# A minibinder for the NADAR domain-containing protein of Caulobacter sp. FWC2

Target sequence: MAEIRFYRASEKPYGVFSNLYRREIEFEGDRFMTAEHAYQAGKARKPEVKAWLMAAPSPALLAMAAHGLYYWDVSPGWSKLKFDRMRGVLRAKFTQHPDLAELLLSTGELRLVESATVDSPVNRLWGEVNGVGENTLGIMLMELRTELRRERGGQEILAAE

Starting binder: MTSKELLEFIIAVLKKHSEANRLYFSEEQIEKMAAEILDIVEDDPVSLEQIEERLKFQIKRRKEHEERQ

Backbone model:
């Protein structure tokens, strides 16, 4: 098997790669229950919509609400900004939690795939549905895996001195 | 509660609040919306009331936008 497929936050051990996995992160000066909260906080155009999103009592309710936002409630330029924001959120998640970083690194060079169940443009963008999609989340996780491995190699060199 | 029961609830909620706000969605649109919602919420312990509150808000915001057009 040349790849790891994940989707539900409840799956073991790779459910931790889901943006809905409950692990608090600090991002841009705020604390968020999950990566999904931190990511979606940038999507809301108006403060009252953002407050409404962040008031959701669970990651699933937050994700449902954010996916249902109409374009007039979405921040201008979100279609382009969301990618760098997701990269930043993922880096915060994995650098702030050593156990998650170790799990990510332990995947070696295996392909990581968000394997969604419902066929939608969002799921094809961020993951795959029946093997079809851009798998943007998986690609970003693999890119982060490479970055963290290189940084540890550099840290080990410095510490040896 | 089964996934089928939860799906039927989501469909009913979408229809109820769309009709209350005089918004038309086809049966196919409702079913697709409901399937996407179910996929997100079924793995997390969420109350049916909280699902409905969130959907009601979104439907109302669509209606408010259309009234400004």
């Amino acid at each position: 098997m040349a790849e790891i497929r994940f989707y539900r936050a409840s799956e073991k051990p790779y459910g931790v790669f889901s943006n809905l996995y409950r692990r608090e992160i600090e991002f841009e000066g705020d604390r968020f229950m999950t990566a999904e909260h931190a990511y979606q906080a940038g999507k809301a155009r108006k403060p009252e919509v953002k407050a409404w999103l962040m008031a959701a009592p669970s990651p699933a309710l937050l994700a449902m609400a954010a996916h249902g936002l109409y374009y007039w409630d979405v921040s201008p330029g979100w279609s382009k900004l969301k990618f760098d924001r997701m990269r930043g959120v993922l880096r915060a998640k994995f650098t702030q939690h050593p156990d998650l970083a170790e799990l990510l690194l332990s995947t070696g060079e295996l392909r990581l795939v968000e394997s969604a169940t419902v066929d939608s443009p969002v799921n094809r963008l961020w993951g795959e549905v029946n093997g079809v999609g851009e798998n943007t989340l998986g690609i970003m996780l693999m890119e982060l895996r490479t970055e963290l491995r290189r940084e540890r190699g550099g840290q080990e060199i410095l510490a040896a001195e | 509660m089964t996934s089928k029961e939860l799906l039927e609830f989501i469909i009913a909620v979408l229809k109820k609040h769309s009709e209350a706000n005089r918004l038309y969605f086809s049966e196919e649109q409702i079913e697709k919306m409901a399937a996407e919602i179910l996929d997100i919420v079924e793995d997390d312990p969420v109350s049916l009331e909280q699902i409905e509150e969130r959907l009601k808000f979104q439907i109302k915001r669509r209606k408010e936008h259309e009234e400004r057009q």

All structures and binding effects described here were computed, and none was measured.

## Contacts from helices 2 and 3

The first candidate, Q58->K, showed poorer predicted binding than the starting design, our initial baseline. In binder helix 3, Q58 had rested against target W52 and hydrogen-bonded to the backbone of target G68. Lysine still touched G68 but lost both of those interactions, suggesting that a compact, neutral amide suited this spot better than a long, charged side chain.

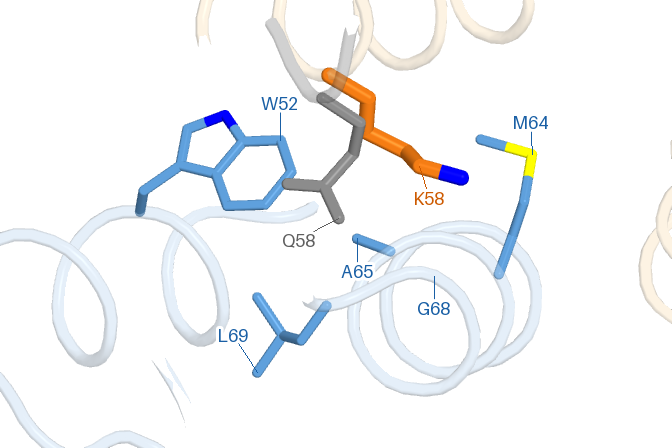
Q58->K near target W52 and G68, with the old side chain gray, the new one orange and target residues blue. These views use one predicted model apiece and draw its polar contacts as dashes; only those that persist from model to model count as bonds in the text.

Introducing E36->F/I40->L/E42->Q into helix 2 left predicted binding about the same. F36 reached target H67 and S120, whereas L40 kept target A63 and M64 but let go of A60 and H67. Q42 stayed against target R8 without a salt bridge, and binder D43 formed one instead. Gains and losses may have cancelled, and the baseline stayed.

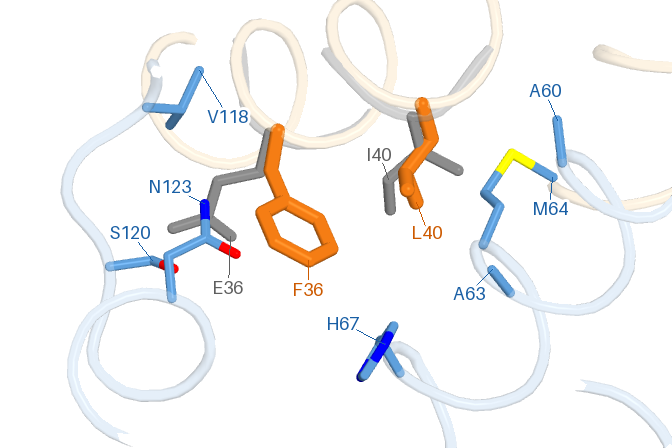
I40->L and E36->F with target A60, A63, M64, H67 and S120.

For I37->V/D43->E/R61->L, expected binding was far weaker than the baseline's. I37 had touched target M64, D43 had hydrogen-bonded to target S10, and R61 had paired with target D73. The candidate could not be placed reliably on the target, so its new contacts were unknown and no single swap could be blamed.

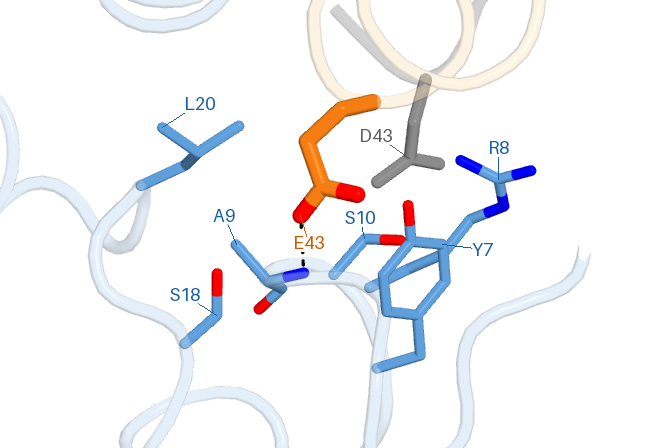
D43->E beside target R8, A9 and S10.

## The middle of helix 3

L55->I likely made a looser binder. Isoleucine touched target M64 just as leucine had, but binder R54 lost its hydrogen bond to the backbone of target A55, and binder Q58 switched its bond from target G68 to M64. Isoleucine branches close to the backbone, which may have disturbed the seating of the helix.

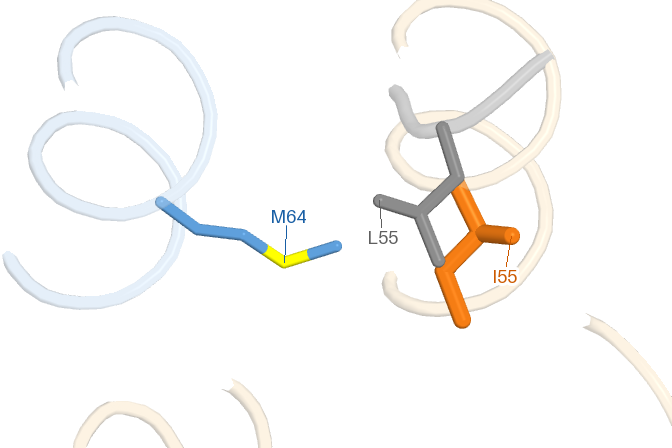
L55->I next to target M64.

The L55->V variant also showed poorer predicted binding. Again the M64 contact survived while the neighbors shifted, with binder R54 losing its bonds to the backbone of target W52 and A55. Valine shares isoleucine's early branch, so both results pointed to a preference for leucine's shape, beyond simple hydrophobicity.

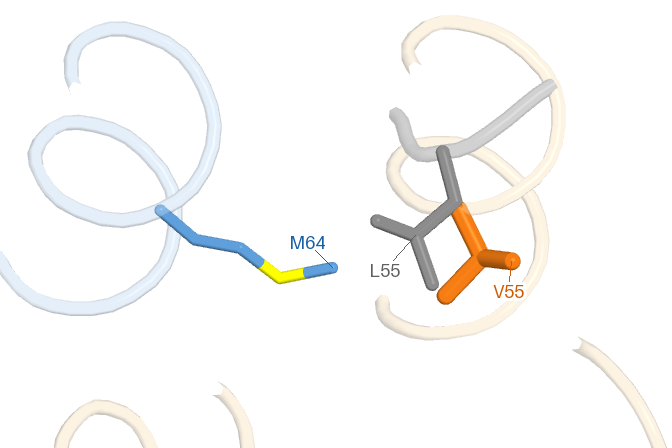
L55->V next to target M64.

Introducing R54->A/F57->Q/R61->H lowered predicted binding sharply. R54 and F57 had both lain against target W52, and R61 had formed a salt bridge with target D73. Their replacements only grazed the target, and binder I40 also lost most of its packing. Stripping so much from one face of the helix probably explained the drop, though the swaps could not be separated.

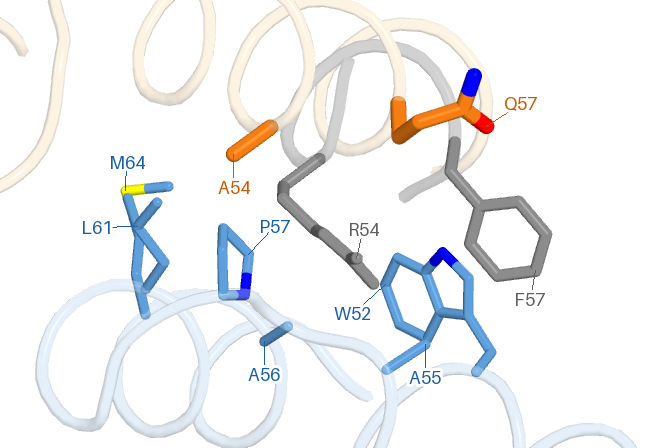
R54->A and F57->Q with target W52, A55, L61 and M64.

For I37->V/L55->P/Q58->F, we expected much weaker binding than the baseline's. I37 and L55 had touched target M64, and Q58 had bonded to target G68, but no trustworthy arrangement emerged for the new complex. Proline tends to break helices and phenylalanine cannot replace an amide's hydrogen bond, so there were plausible causes, none tested alone.

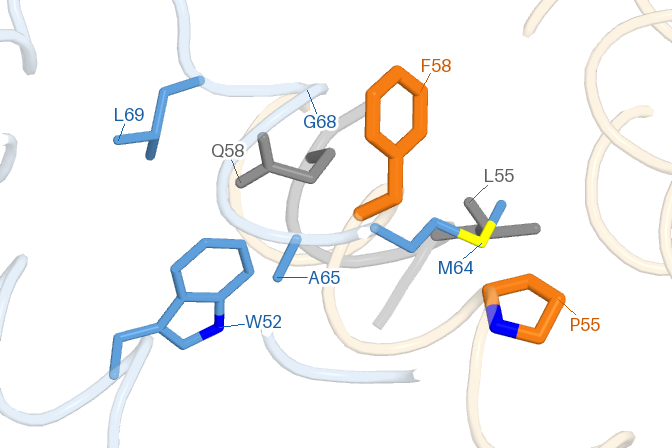
Q58->F and L55->P near target W52, M64 and G68.

E42->I/Q58->Y/H65->Y likely loosened binding. I42 gave up the salt bridge to target R8, and Y58 lay against target G68 without glutamine's hydrogen bond. Y65 kept histidine's contact with target W72 and added Y70. The polar losses may have outweighed that extra aromatic contact.

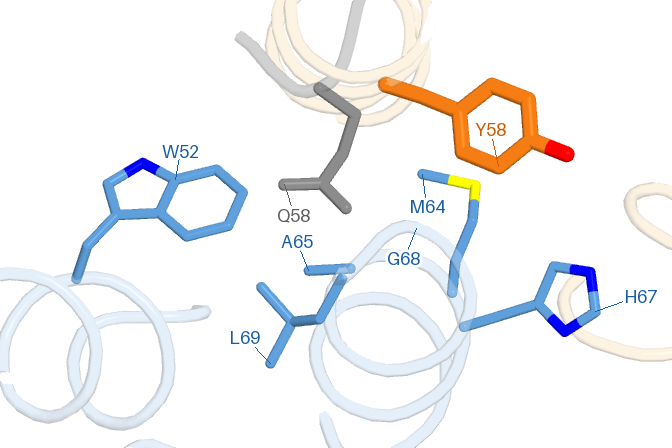
Q58->Y with target W52, M64 and G68.

The I40->L/R54->Q/H65->Y variant showed better predicted binding and became the baseline. L40 touched only target M64, less than isoleucine had. Q54 gave up arginine's backbone bonds to target W52 and A55 and settled against L61 and M64, while Y65 spanned target Y70 and W72. The broader aromatic packing was a plausible benefit, but Y65 and L40 had each appeared in a candidate that did not improve, so the credit belonged to the combination.

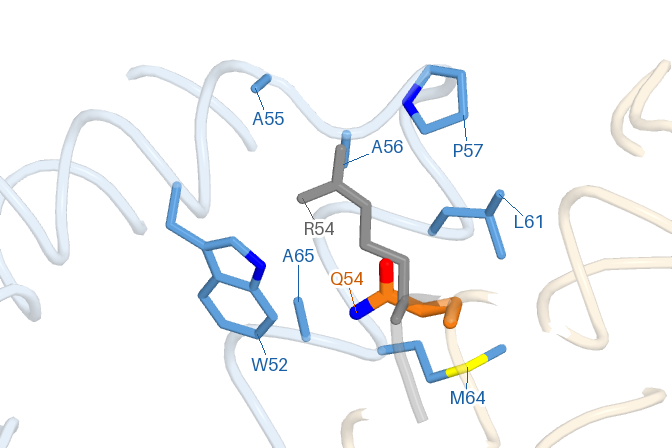
R54->Q among target W52, A55, L61 and M64.

## Helix 2 and the adjoining loop

Introducing L40->F/D44->M/Q54->I lowered predicted binding relative to this new baseline. F40 added target A63 and H67, and I54 added target W52 and A65. M44 lay against target L20, P59 and A60, but lost aspartate's salt bridge to R22 and its hydrogen bonds to S58 and the A60 backbone. The added hydrophobic contact apparently did not repay those losses.

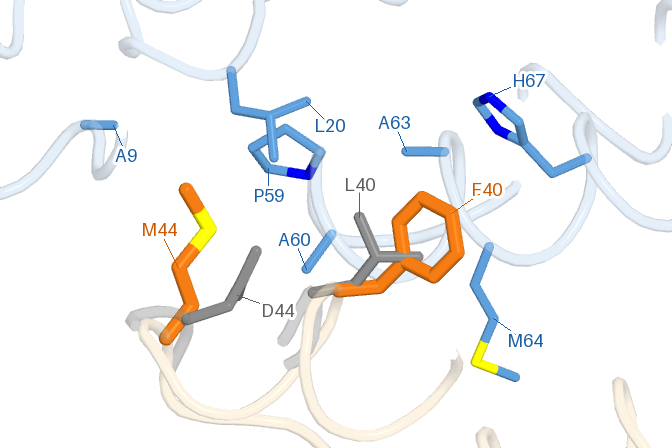
D44->M and L40->F with target L20, P59, A60, A63, M64 and H67.

For E42->G/D43->G/V46->P, expected binding fell far below the baseline's, and the model found no dependable docking position. E42 and D43 had engaged the target's R8–S10 loop, and V46 had touched target L61. The glycines removed acidic side chains and, together with the proline, may have reshaped the binder's loop.

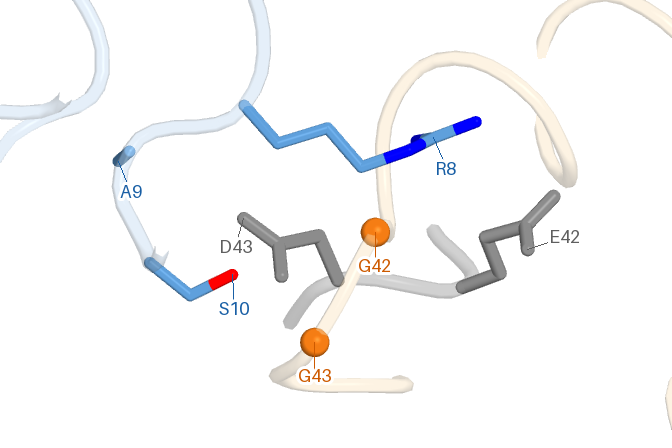
D43->G and E42->G facing target R8, A9 and S10.

L40->V likely made a far looser binder. Leucine had reached target M64, whereas valine touched only target A60. Since this swap came alone, it gave good evidence that position 40 mattered, probably because it needed enough length to reach the methionine.

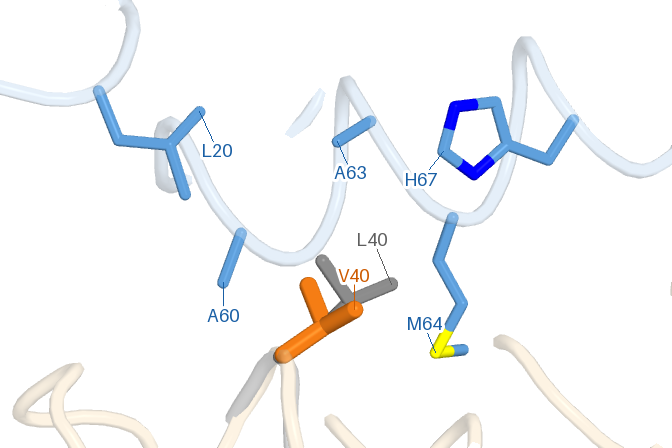
L40->V with target A60, A63 and M64.

## Helix 1 and the binding face

The V13->A variant showed better predicted binding and was carried forward as the baseline. Neither side chain at this helix 1 position made steady contact with the target. Elsewhere, binder Q54 gained target A65, binder E64 gained target W72, and binder L55 left target M64. Alanine favors helices and may have adjusted the binder's own packing, but the contacts did not explain the gain.

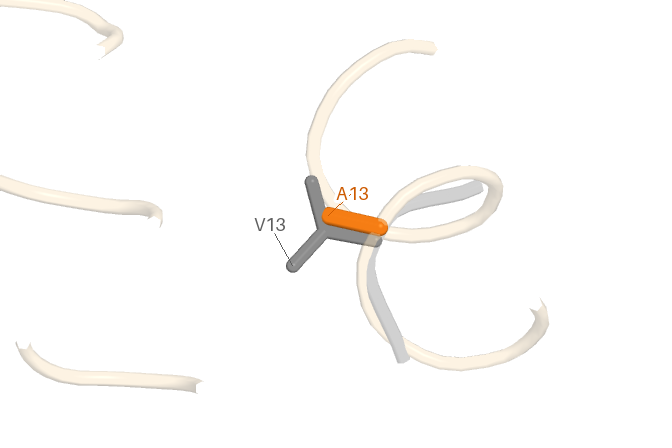
V13->A, with no target residue close enough to be drawn.

Introducing L40->N/Q54->V/Y65->W lowered predicted binding. V54 and W65 kept the same target partners as their predecessors, but polar N40 only brushed the surface where leucine had covered target A63 and M64. That made position 40 the likeliest cause, although it was not isolated.

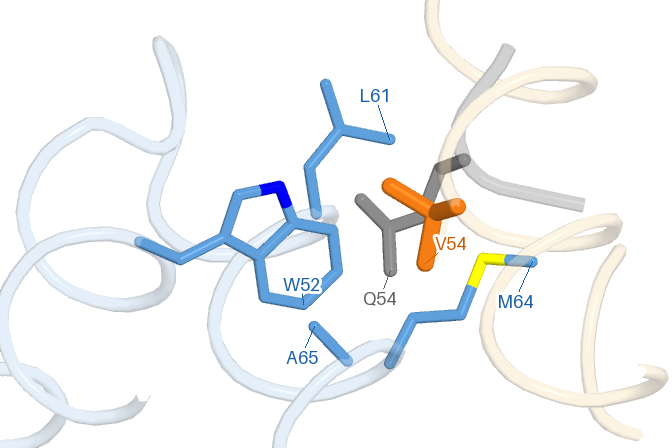
Q54->V with target W52, L61, M64 and A65.

For R68->Y, near the end of helix 3, we expected weaker binding than the baseline's. Tyrosine kept arginine's contact with target W72 and added packing and a hydrogen bond to target Y71, while binder E64 lost W72. Arginine may have been helping to position E64, but the contacts offered no clear explanation.

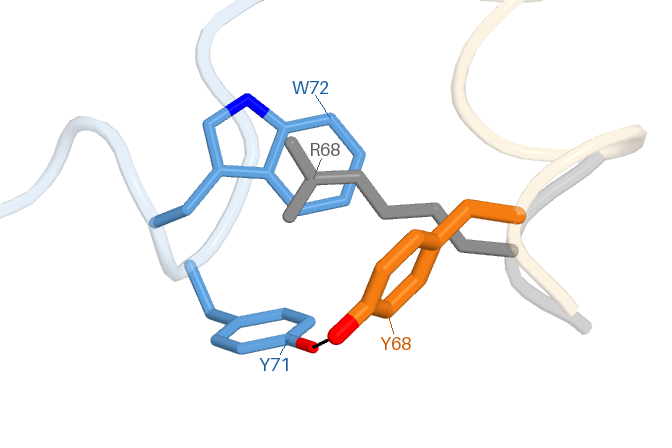
R68->Y beside target Y71 and W72.

D44->Y likely made a looser binder. Tyrosine lay against target L20, P59 and A60 and bonded to the L20 backbone, but gave up aspartate's links to R22, S58 and the A60 backbone. This echoed the methionine candidate, now without accompanying swaps, and suggested that the site favored a small acid over bulk.

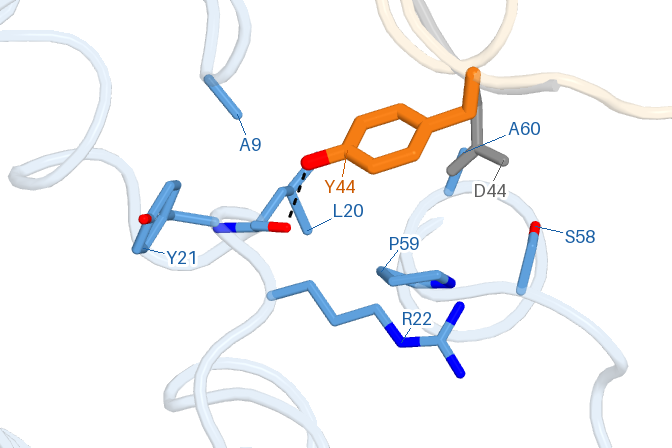
D44->Y with target L20, R22, S58, P59 and A60.

## What this target wants from a binder

The best design carried V13->A/I40->L/R54->Q/H65->Y. Its predicted binding was far better than the starting design's, and its interface was modelled with confidence.

Final binder: MTSKELLEFIIAALKKHSEANRLYFSEEQIEKMAAEILDLVEDDPVSLEQIEEQLKFQIKRRKEYEERQ

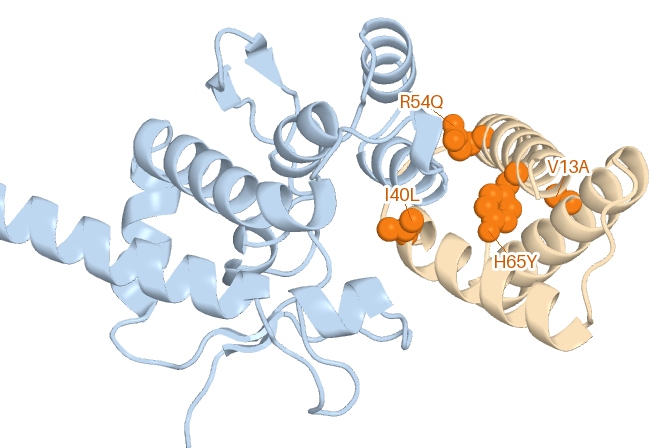
The final complex, with the target pale blue, the binder pale orange and side chains that differ from the start as orange spheres.

The predictions favored acidic residues at the end of helix 2 and in the following loop. Binder D39 and E42 paired with target R8, D43 bonded to target A9 and S10, and D44 linked target R22, S58 and A60. Only D44 was tested alone; D39 was never varied, and E42 could be replaced in one combination.

Around target M64, they favored leucine or isoleucine at binder position 40, supported by I37, with glutamines at 54 and 58. Leucine at 55 was preferred even though it ended without a steady target contact. Farther along helix 3, the best design set F57 against target W52, R61 against target D73, Y65 across target Y70 and W72, and R68 against W72. Away from the interface, alanine was favored over valine at 13.

The predictions argued against valine at 40, isoleucine or valine at 55, lysine at 58, bulk in place of D44 and tyrosine at 68. With less certainty, they also disfavored a polar residue at 40, proline in helix 3 and glycines in place of E42 and D43. Added contacts alone were a poor guide to predicted binding, especially when they displaced a salt bridge or hydrogen bond.